Substitutions in a minibinder against HpaR

A tryptophan at the end of a helix was the most distinctive residue of this site on HpaR, the homoprotocatechuate degradation regulator from Burkholderiales. Its broad ring lay near several glutamates, with a pair of strands and their connecting loop close by. All structures and binding outcomes described here came from computation, and none was measured.

Target sequence: MSNKFQHRNLPMLLLRARESVMRYFRKSLKEHGLTEQQWRVIRVLNEWGEMETGRIAVESCILAPSLSGVLDRMERNGLIVRHRLAIDQRKVFVGLTDQSRDLVDHISRSIEVQYGTLEKQLGRDGLLNAYALLDQLISLPGPVEESEPRKQARIRSKRDAEKAGA

Starting binder, 74 residues: PAWLEAFRGLSEDEQIAFLFLYLYGPHAIPRRAAELFGADSPRAQRIARLVQDPAARRRLVELKRELWRELVRQ

The two are predicted to dock like this:
Amino acid sequence: MSNKFQHRNLPMLLLRARESVMRYFRKSLKEHGLTEQQWRVIRVLNEWGEMETGRIAVESCILAPSLSGVLDRMERNGLIVRHRLAIDQRKVFVGLTDQSRDLVDHISRSIEVQYGTLEKQLGRDGLLNAYALLDQLISLPGPVEESEPRKQARIRSKRDAEKAGA
Amino acid sequence: PAWLEAFRGLSEDEQIAFLFLYLYGPHAIPRRAAELFGADSPRAQRIARLVQDPAARRRLVELKRELWRELVRQ
Repeated sequence: MSNKFQHRNLPMLLLRARESVMRYFRKSLKEHGLTEQQWRVIRVLNEWGEMETGRIAVESCILAPSLSGVLDRMERNGLIVRHRLAIDQRKVFVGLTDQSRDLVDHISRSIEVQYGTLEKQLGRDGLLNAYALLDQLISLPGPVEESEPRKQARIRSKRDAEKAGA
Repeated sequence: PAWLEAFRGLSEDEQIAFLFLYLYGPHAIPRRAAELFGADSPRAQRIARLVQDPAARRRLVELKRELWRELVRQ
């Protein structure tokens, strides 16, 4: 066994955990003609309200090139509307249609039954702890790097030193 | 407009959280609040907790939906 890695492969574990959890919901989505990516967009918009397309990409974890096609199909099927707002014409905002909200209400009952199954198998405390841990992982500041204020201060200091030396 | 009246009725912390939600999305709010107010600031911590509180989230999301209705109506 190689000793090159001291840690388990966390990114892969998260992908596998996501896949395992999604098994509980796929049947419900398929019965209503929804792909997982469409459902992720619907859930994000239902939870957080209307938002700009770049924000949807981030929040739904769909790469921007893929999201464009997902949104095109959803709009054609009457699931979303896109709108350029007068205050920022460069950005496209996306909202759920009434059809989508009704669909969410209908599917939510099946989804909640499956959450009940998951909760029974994992334990309520286990599920709540998982939510808390996942929120912490999502909120991490990321790798250590020079911040914008520090970069600006360092650049200004370097310029001041150059002027003084000249 | 009705969304602006609703916005003005929010606490200052909720107003800031709403603007961050609108501009940056929900998962960036703790970092943006820490950047603006300092990571140890009580205000930054209160704002970060707002997006975790279901009642506060519902208020902010309802405000976003009201803003959407106003902007679509033109």

At the start, the binder's Leu21, Pro26, Arg57 and Val61 surrounded that tryptophan, Trp48. The binder's His27 hydrogen-bonded to the target's Glu59, while its Tyr22, Trp68 and Leu71 lay against the target's strands and loop. Every substitution was made in the binder, and each trial was built on and compared with the current lead, initially the starting design.

Trial 1 changed histidine 27 to phenylalanine and lysine 64 to arginine, and predicted affinity fell. The variant could not be placed reliably on the target. Phenylalanine could not supply His27's side-chain hydrogen bond to the target's Glu59, and arginine's wider tip may have fitted poorly where Lys64 had bonded to the backbone of target Trp48 and Glu50.

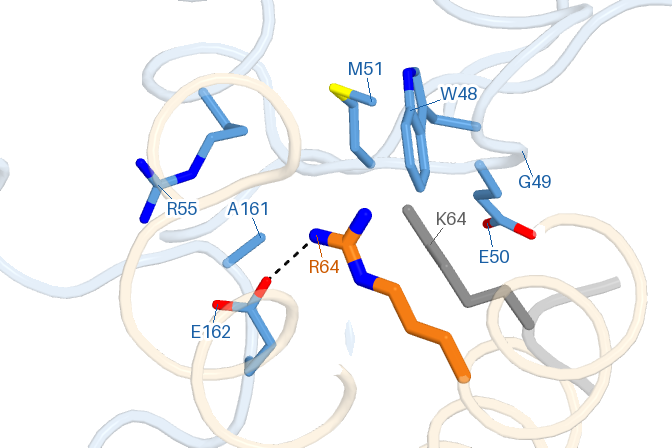
Lysine 64 to arginine near target Trp48, Gly49 and Glu50, with the old side chain gray, the new one orange and target residues blue. Throughout, dashed lines are the polar contacts of just the one model drawn; some don't hold up in repeat predictions, and the text doesn't count them.

Trial 2 combined isoleucine 16 to tyrosine, leucine 21 to alanine and leucine 71 to tyrosine, giving a poorer predicted binder. Its position on the target was uncertain. Alanine probably left a gap where Leu21 had met the target's Trp48, and tyrosine was a bulky replacement against the target's Leu85. Ile16 had made no lasting contact.

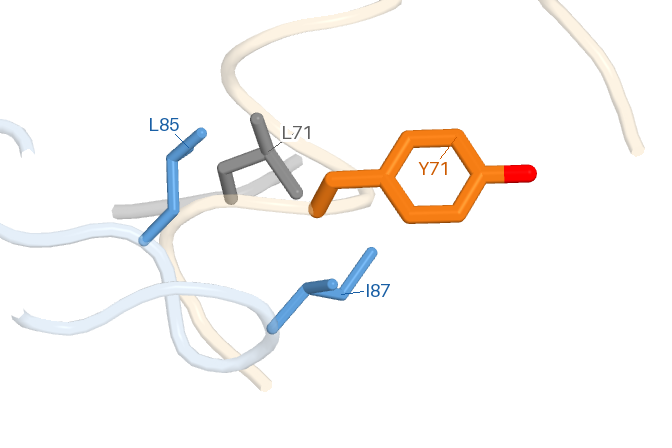
Leucine 71 to tyrosine beside target Leu85 and Ile87.

In trial 3, leucine 23 to arginine and valine 61 to glutamate were together expected to hurt. No dependable binding mode emerged. Val61, in helix 5, had rested on the target's Trp48, so glutamate may have put a charge into a nonpolar contact beside the target's acidic Glu47. Arginine at 23 may also have been repelled by the target's Arg55, which the leucine had grazed.

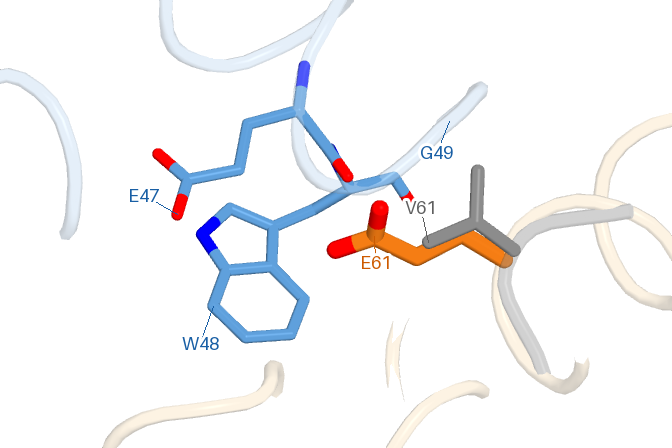
Valine 61 to glutamate near target Glu47, Trp48 and Gly49, with the variant overlaid on the earlier pose.

Trial 4, lysine 64 to glutamate with leucine 71 to isoleucine, scored below the current lead in predicted binding. The modelled complex was unreliable. Lysine's amine can donate hydrogen bonds to backbone carbonyls, such as those of target Trp48 and Glu50, whereas a carboxylate cannot. Isoleucine also reshaped the side chain that had met the target's Leu85.

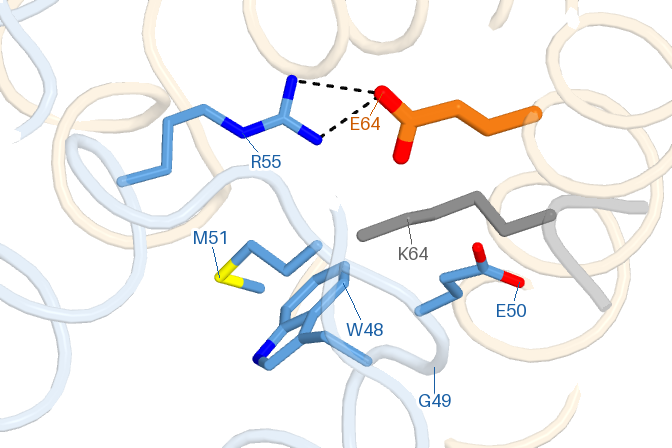
Lysine 64 to glutamate near target Trp48, Gly49 and Glu50.

Trial 5 introduced histidine 27 to arginine, arginine 31 to tyrosine and valine 72 to asparagine, which were predicted to diminish binding. Arginine might have paired with the target's Glu59, but no trustworthy arrangement was found, and it may have been too long for the space. Arg31 and Val72 had only brushed the target's Pro141 and His83, respectively.

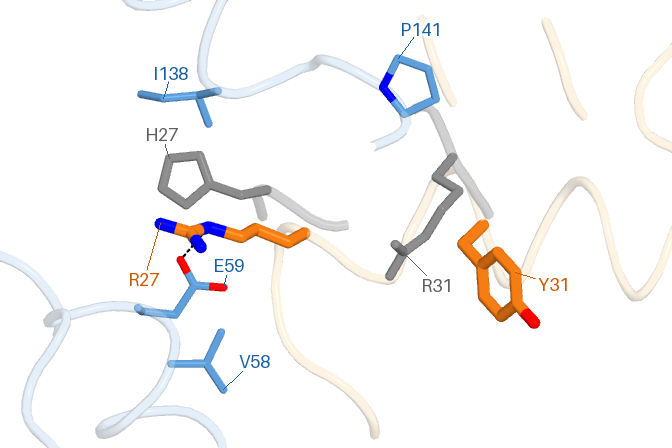
Histidine 27 to arginine and arginine 31 to tyrosine near target Glu59, Ile138 and Pro141.

Trial 6 took arginine 57 to phenylalanine, valine 61 to alanine and valine 72 to isoleucine. Predicted affinity dropped, and the binder's placement became doubtful. Arg57 and Val61 had both leaned on the target's Trp48. Exchanging a flexible chain for a rigid ring while shrinking its neighbour may have spoiled that fit.

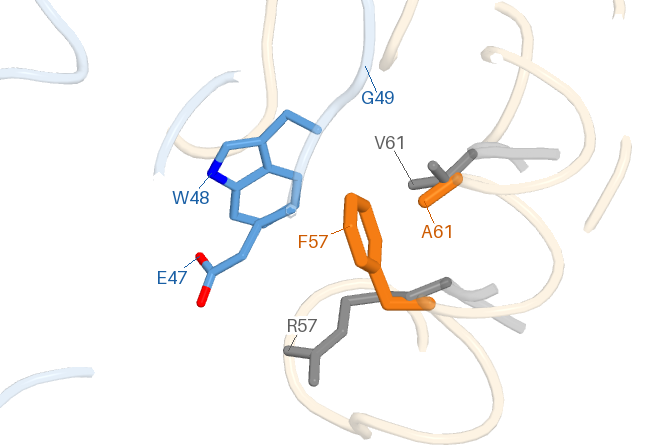
Arginine 57 to phenylalanine and valine 61 to alanine near target Glu47 and Trp48.

In trial 7, tyrosine 22 to phenylalanine and valine 72 to leucine left predicted binding about level, and neither was kept. Phe22 lost the tyrosine's steady contact with the target's Phe93, while the longer Leu72 settled against the target's His83. The loss and gain may have offset each other.

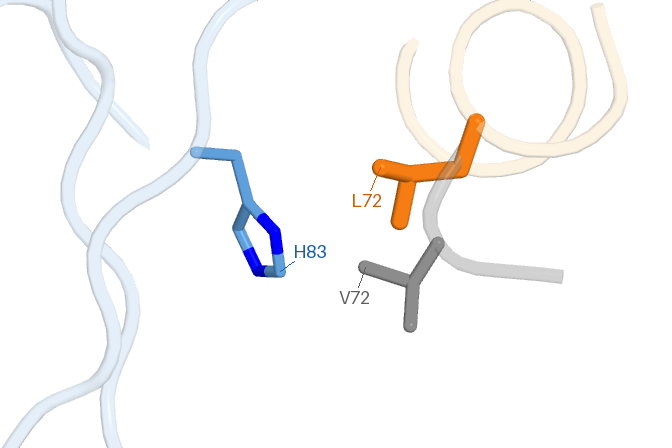
Valine 72 to leucine beside target His83.

Trial 8 paired proline 30 to isoleucine with glutamine 74 to leucine and made little difference to predicted affinity. Ile30 only skimmed the target's Ser139, as the proline had, and Leu74 just reached the target's Ala86. Both nonpolar side chains probably buried too little surface to matter, and the current lead stayed.

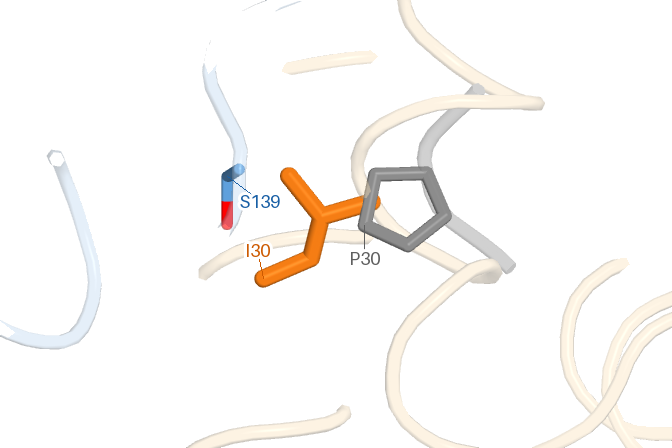
Proline 30 to isoleucine beside target Ser139.

Trial 9 changed tyrosine 24 to arginine, proline 26 to methionine and arginine 57 to glutamine, producing a poorer predicted binder. It had no well-defined position on the target. Tyr24 had made a backbone hydrogen bond with the target's Arg55, so arginine may have brought like charges together. The other substitutions altered residues lying against the target's Trp48, including the rigid proline that also touched Glu59.

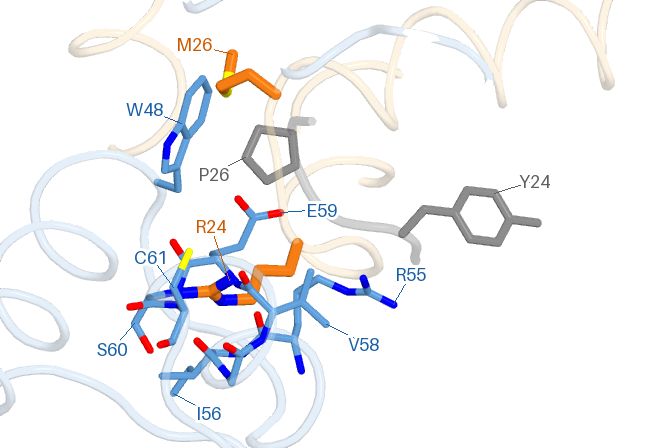
Tyrosine 24 to arginine and proline 26 to methionine near target Trp48, Arg55 and Glu59, with the variant overlaid on the earlier pose.

With arginine 65 to histidine and tryptophan 68 to asparagine, trial 10 scored about even with the current lead in predicted binding and was not kept. The hydrogen bond from Arg65 to the backbone of target Asn46 disappeared. Trp68 had covered the target's Glu50, His83, Leu85 and Phe93, whereas asparagine scarcely reached Phe93. Other changes may have compensated: the binder's His27 gained a backbone hydrogen bond with Glu59, its Gln52 bonded to Asp135, and its Leu71 moved from Leu85 to Ile87.

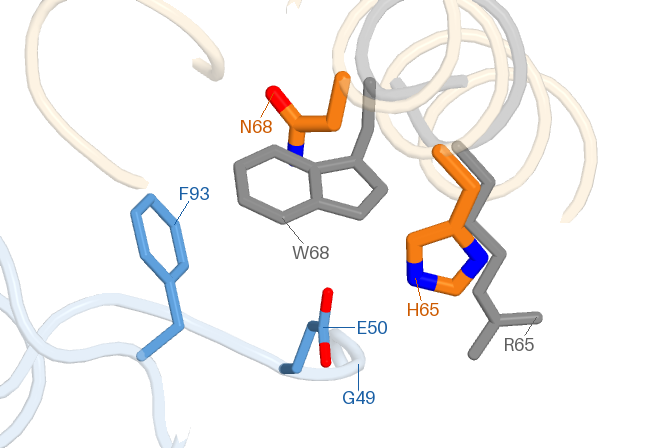
Tryptophan 68 to asparagine and arginine 65 to histidine near target Gly49, Glu50 and Phe93, with the old binder overlaid on the new pose.

Trial 11 changed isoleucine 16 to valine and histidine 27 to threonine. Predicted affinity rose, and this variant became the current lead. Thr27, in helix 3, hydrogen-bonded to the target's Glu59 as histidine had and added a backbone hydrogen bond to it, although the packing against Ile138 and the binder's Arg65 bond to Asn46 were lost. A small hydroxyl side chain may have let the carboxylate approach more closely. Val16 made no steady contact, so threonine was the likelier cause, though it was not tested alone.

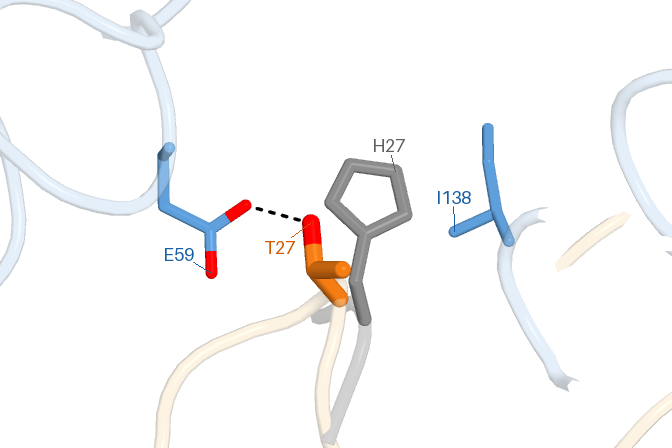
Histidine 27 to threonine beside target Glu59 and Ile138.

In trial 12, proline 30 to glutamine, arginine 32 to leucine and leucine 71 to isoleucine were expected to hurt. The binder could not be positioned with confidence. Of the original residues, only Leu71 had made a firm contact, with the target's Leu85. Isoleucine, which branches near the backbone, had also appeared there in trial 4, but the contacts did not settle the cause.

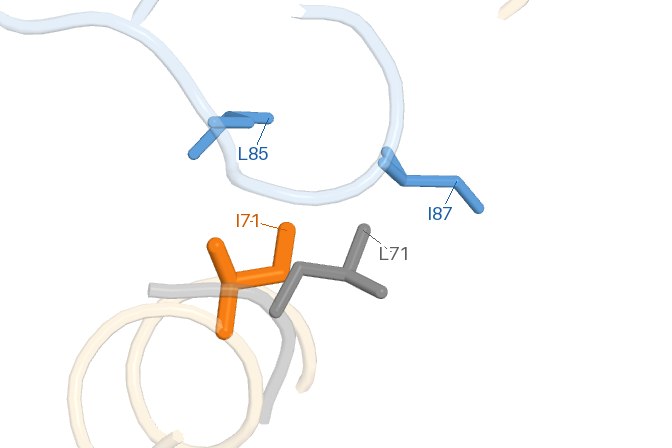
Leucine 71 to isoleucine near target Leu85 and Ile87, with the variant overlaid on the earlier pose.

Trial 13 made tyrosine 24 to arginine, glutamate 35 to serine and arginine 57 to leucine, and predicted affinity fell sharply. No credible complex was obtained. In the current lead, Arg57 both lay on the target's Trp48 and formed a salt bridge with its Glu47, which leucine could not do. Arg24 again risked repulsion from the target's Arg55, while Glu35 had made no steady contact.

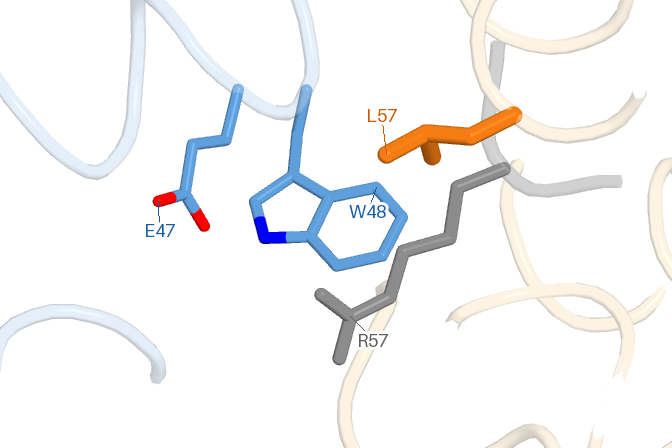
Arginine 57 to leucine beside target Glu47 and Trp48.

Trial 14, leucine 36 to glutamate with glutamine 52 to tyrosine, left predicted binding essentially unchanged and was set aside. Position 36 stayed out of steady contact. Tyr52 rested against the target's Asp135, and the binder's Val51 closed on Trp48, yet these additions brought no evident benefit.

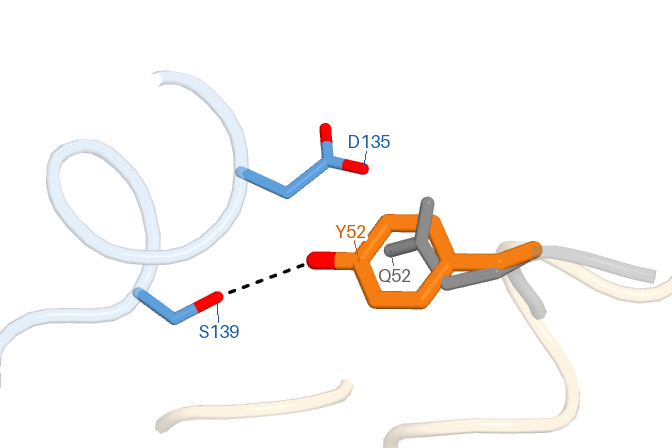
Glutamine 52 to tyrosine near target Asp135 and Ser139.

Trial 15 changed arginine 31 to serine and valine 61 to threonine, a pair predicted to diminish binding. The modelled placement was again unreliable. Threonine has nearly valine's shape but trades a methyl for a hydroxyl, suggesting that the contact with the target's Trp48 favored a fully nonpolar surface. Arg31 had been marginal at the interface, although its loss could have contributed.

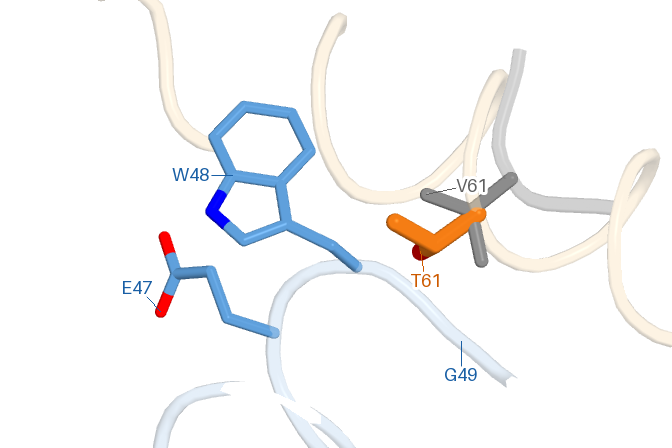
Valine 61 to threonine near target Glu47, Trp48 and Gly49.

In trial 16, valine 51 to isoleucine and lysine 64 to arginine gave a poorer predicted binder. Its binding mode was unresolved. As in trial 1, arginine kept the positive charge but changed the geometry of the group that bonded to the backbone of target Trp48 and Glu50. The larger Ile51 may also have crowded Trp48.

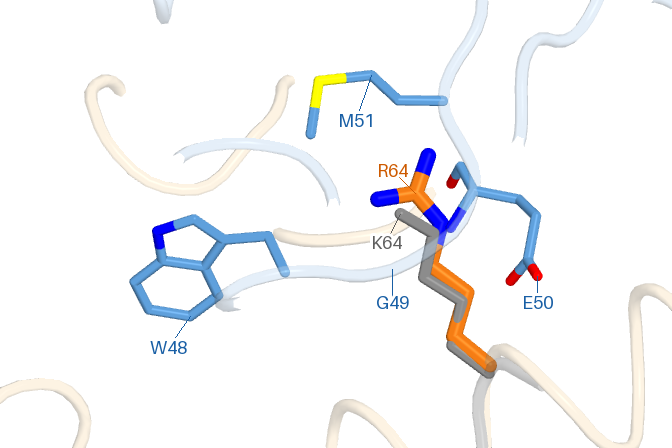
Lysine 64 to arginine near target Trp48, Gly49, Glu50 and Met51.

Trial 17 changed leucine 23, leucine 36 and leucine 71 each to glutamate. Together they were predicted to boost binding greatly, and the variant became the current lead. The binder shifted on the target. Glu23, in helix 2, gave up the leucine's backbone hydrogen bond with Arg55 for salt bridges with the target's Arg90 and Lys91 and a backbone hydrogen bond with Lys91. These basic partners apparently outweighed the nearby like charge of the target's Asp88.

Glu71 kept the contact with the target's Leu85, extended it to Ala86 and hydrogen-bonded to the Ala86 backbone. The binder's Phe18 and Leu19 now met the target's Ile87, and its Tyr22 bonded to Glu50. Glu36 made no steady contact and had been part of a neutral pair in trial 14, so the gain probably came from positions 23 and 71, in unknown shares.

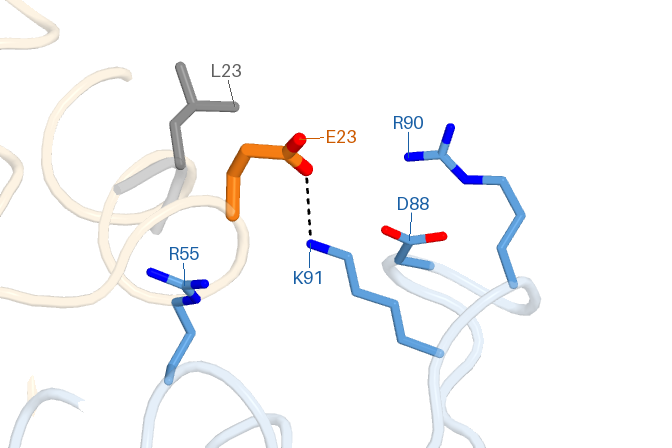
Leucine 23 to glutamate near target Arg55, Asp88, Arg90 and Lys91.

Trial 18 combined leucine 19 to histidine, glutamate 23 to phenylalanine and glutamate 71 to alanine, and scored far below the current lead in predicted binding. The complex could no longer be modelled reliably. Phenylalanine could not form salt bridges with the target's Arg90 and Lys91, alanine lacked glutamate's reach toward Ala86, and histidine made the contact with Ile87 more polar. All three plausibly loosened the hold on the same target loop.

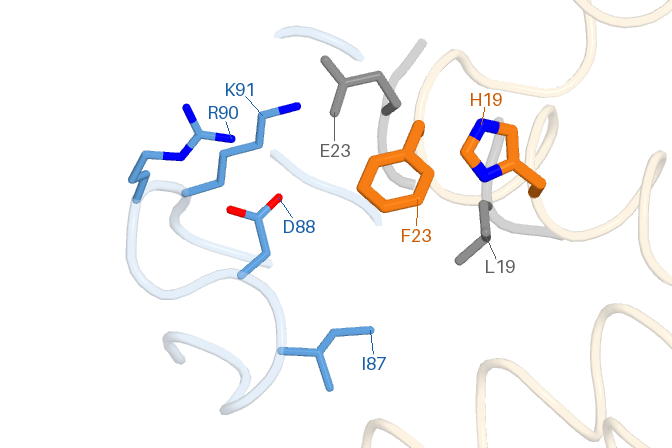
Glutamate 23 to phenylalanine and leucine 19 to histidine near target Ile87, Asp88, Arg90 and Lys91.

In trial 19, valine 61 to alanine and valine 72 to alanine made a much poorer predicted binder. No convincing placement remained. Val61 had sat against the target's Glu47 and Trp48, and Val72 against its His83. Trimming both to methyl groups probably opened gaps at separate parts of the interface.

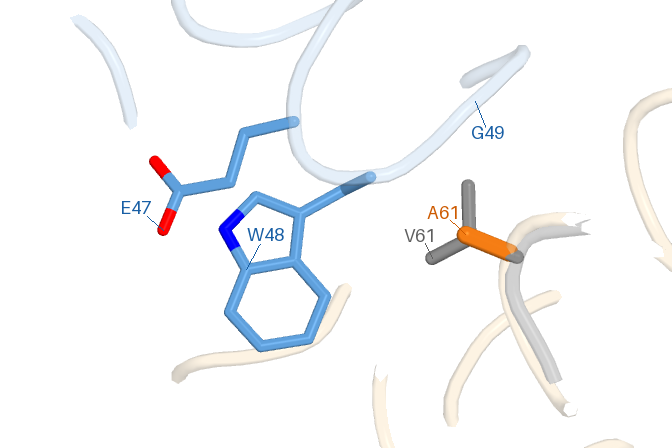
Valine 61 to alanine near target Glu47, Trp48 and Gly49, with the variant overlaid on the earlier pose.

The best design overall was that of trial 17, a far better predicted binder than the start, with a confidently modelled interface. It carried isoleucine 16 to valine, histidine 27 to threonine, and leucine to glutamate at 23, 36 and 71.

Final binder: PAWLEAFRGLSEDEQVAFLFLYEYGPTAIPRRAAEEFGADSPRAQRIARLVQDPAARRRLVELKRELWREEVRQ

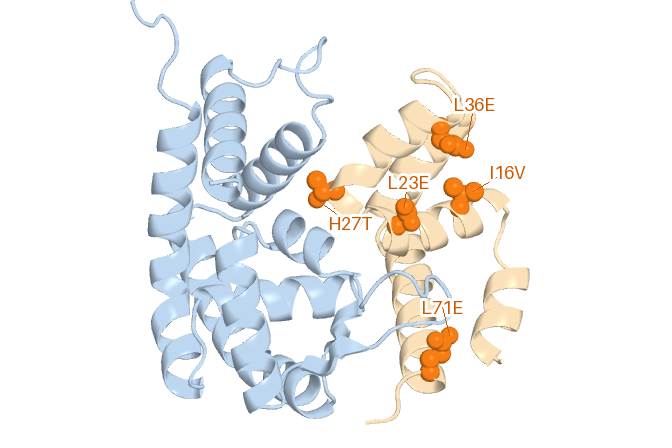
The whole final complex, with the target pale blue, the binder pale orange and side chains that differ from the start as orange spheres.

The predictions favored a close enclosure of the target's Trp48 by the binder's Leu21, Pro26, Val51, Arg57 and Val61. Valine suited position 61, arginine at 57 also paired with Glu47, and lysine at 64 bonded to the neighbouring target backbone. A small hydrogen-bonding residue at 27 suited the target's Glu59. On the target's loop, they favored glutamate at 23 facing Arg90 and Lys91, glutamate at 71 reaching Ala86, and nonpolar Phe18, Leu19 and Leu67 against Ile87. The binder's Tyr22, Trp68 and Val72 covered the adjoining strands, although variants replacing Tyr22 or Trp68 had been neutral in the starting design.

The predictions disfavored variants with a smaller, polar or charged residue at 61, arginine or glutamate at 64, an uncharged residue at 57, phenylalanine or arginine at 27, or arginine at 24. Since substitutions always came in groups, each of these preferences remained an inference.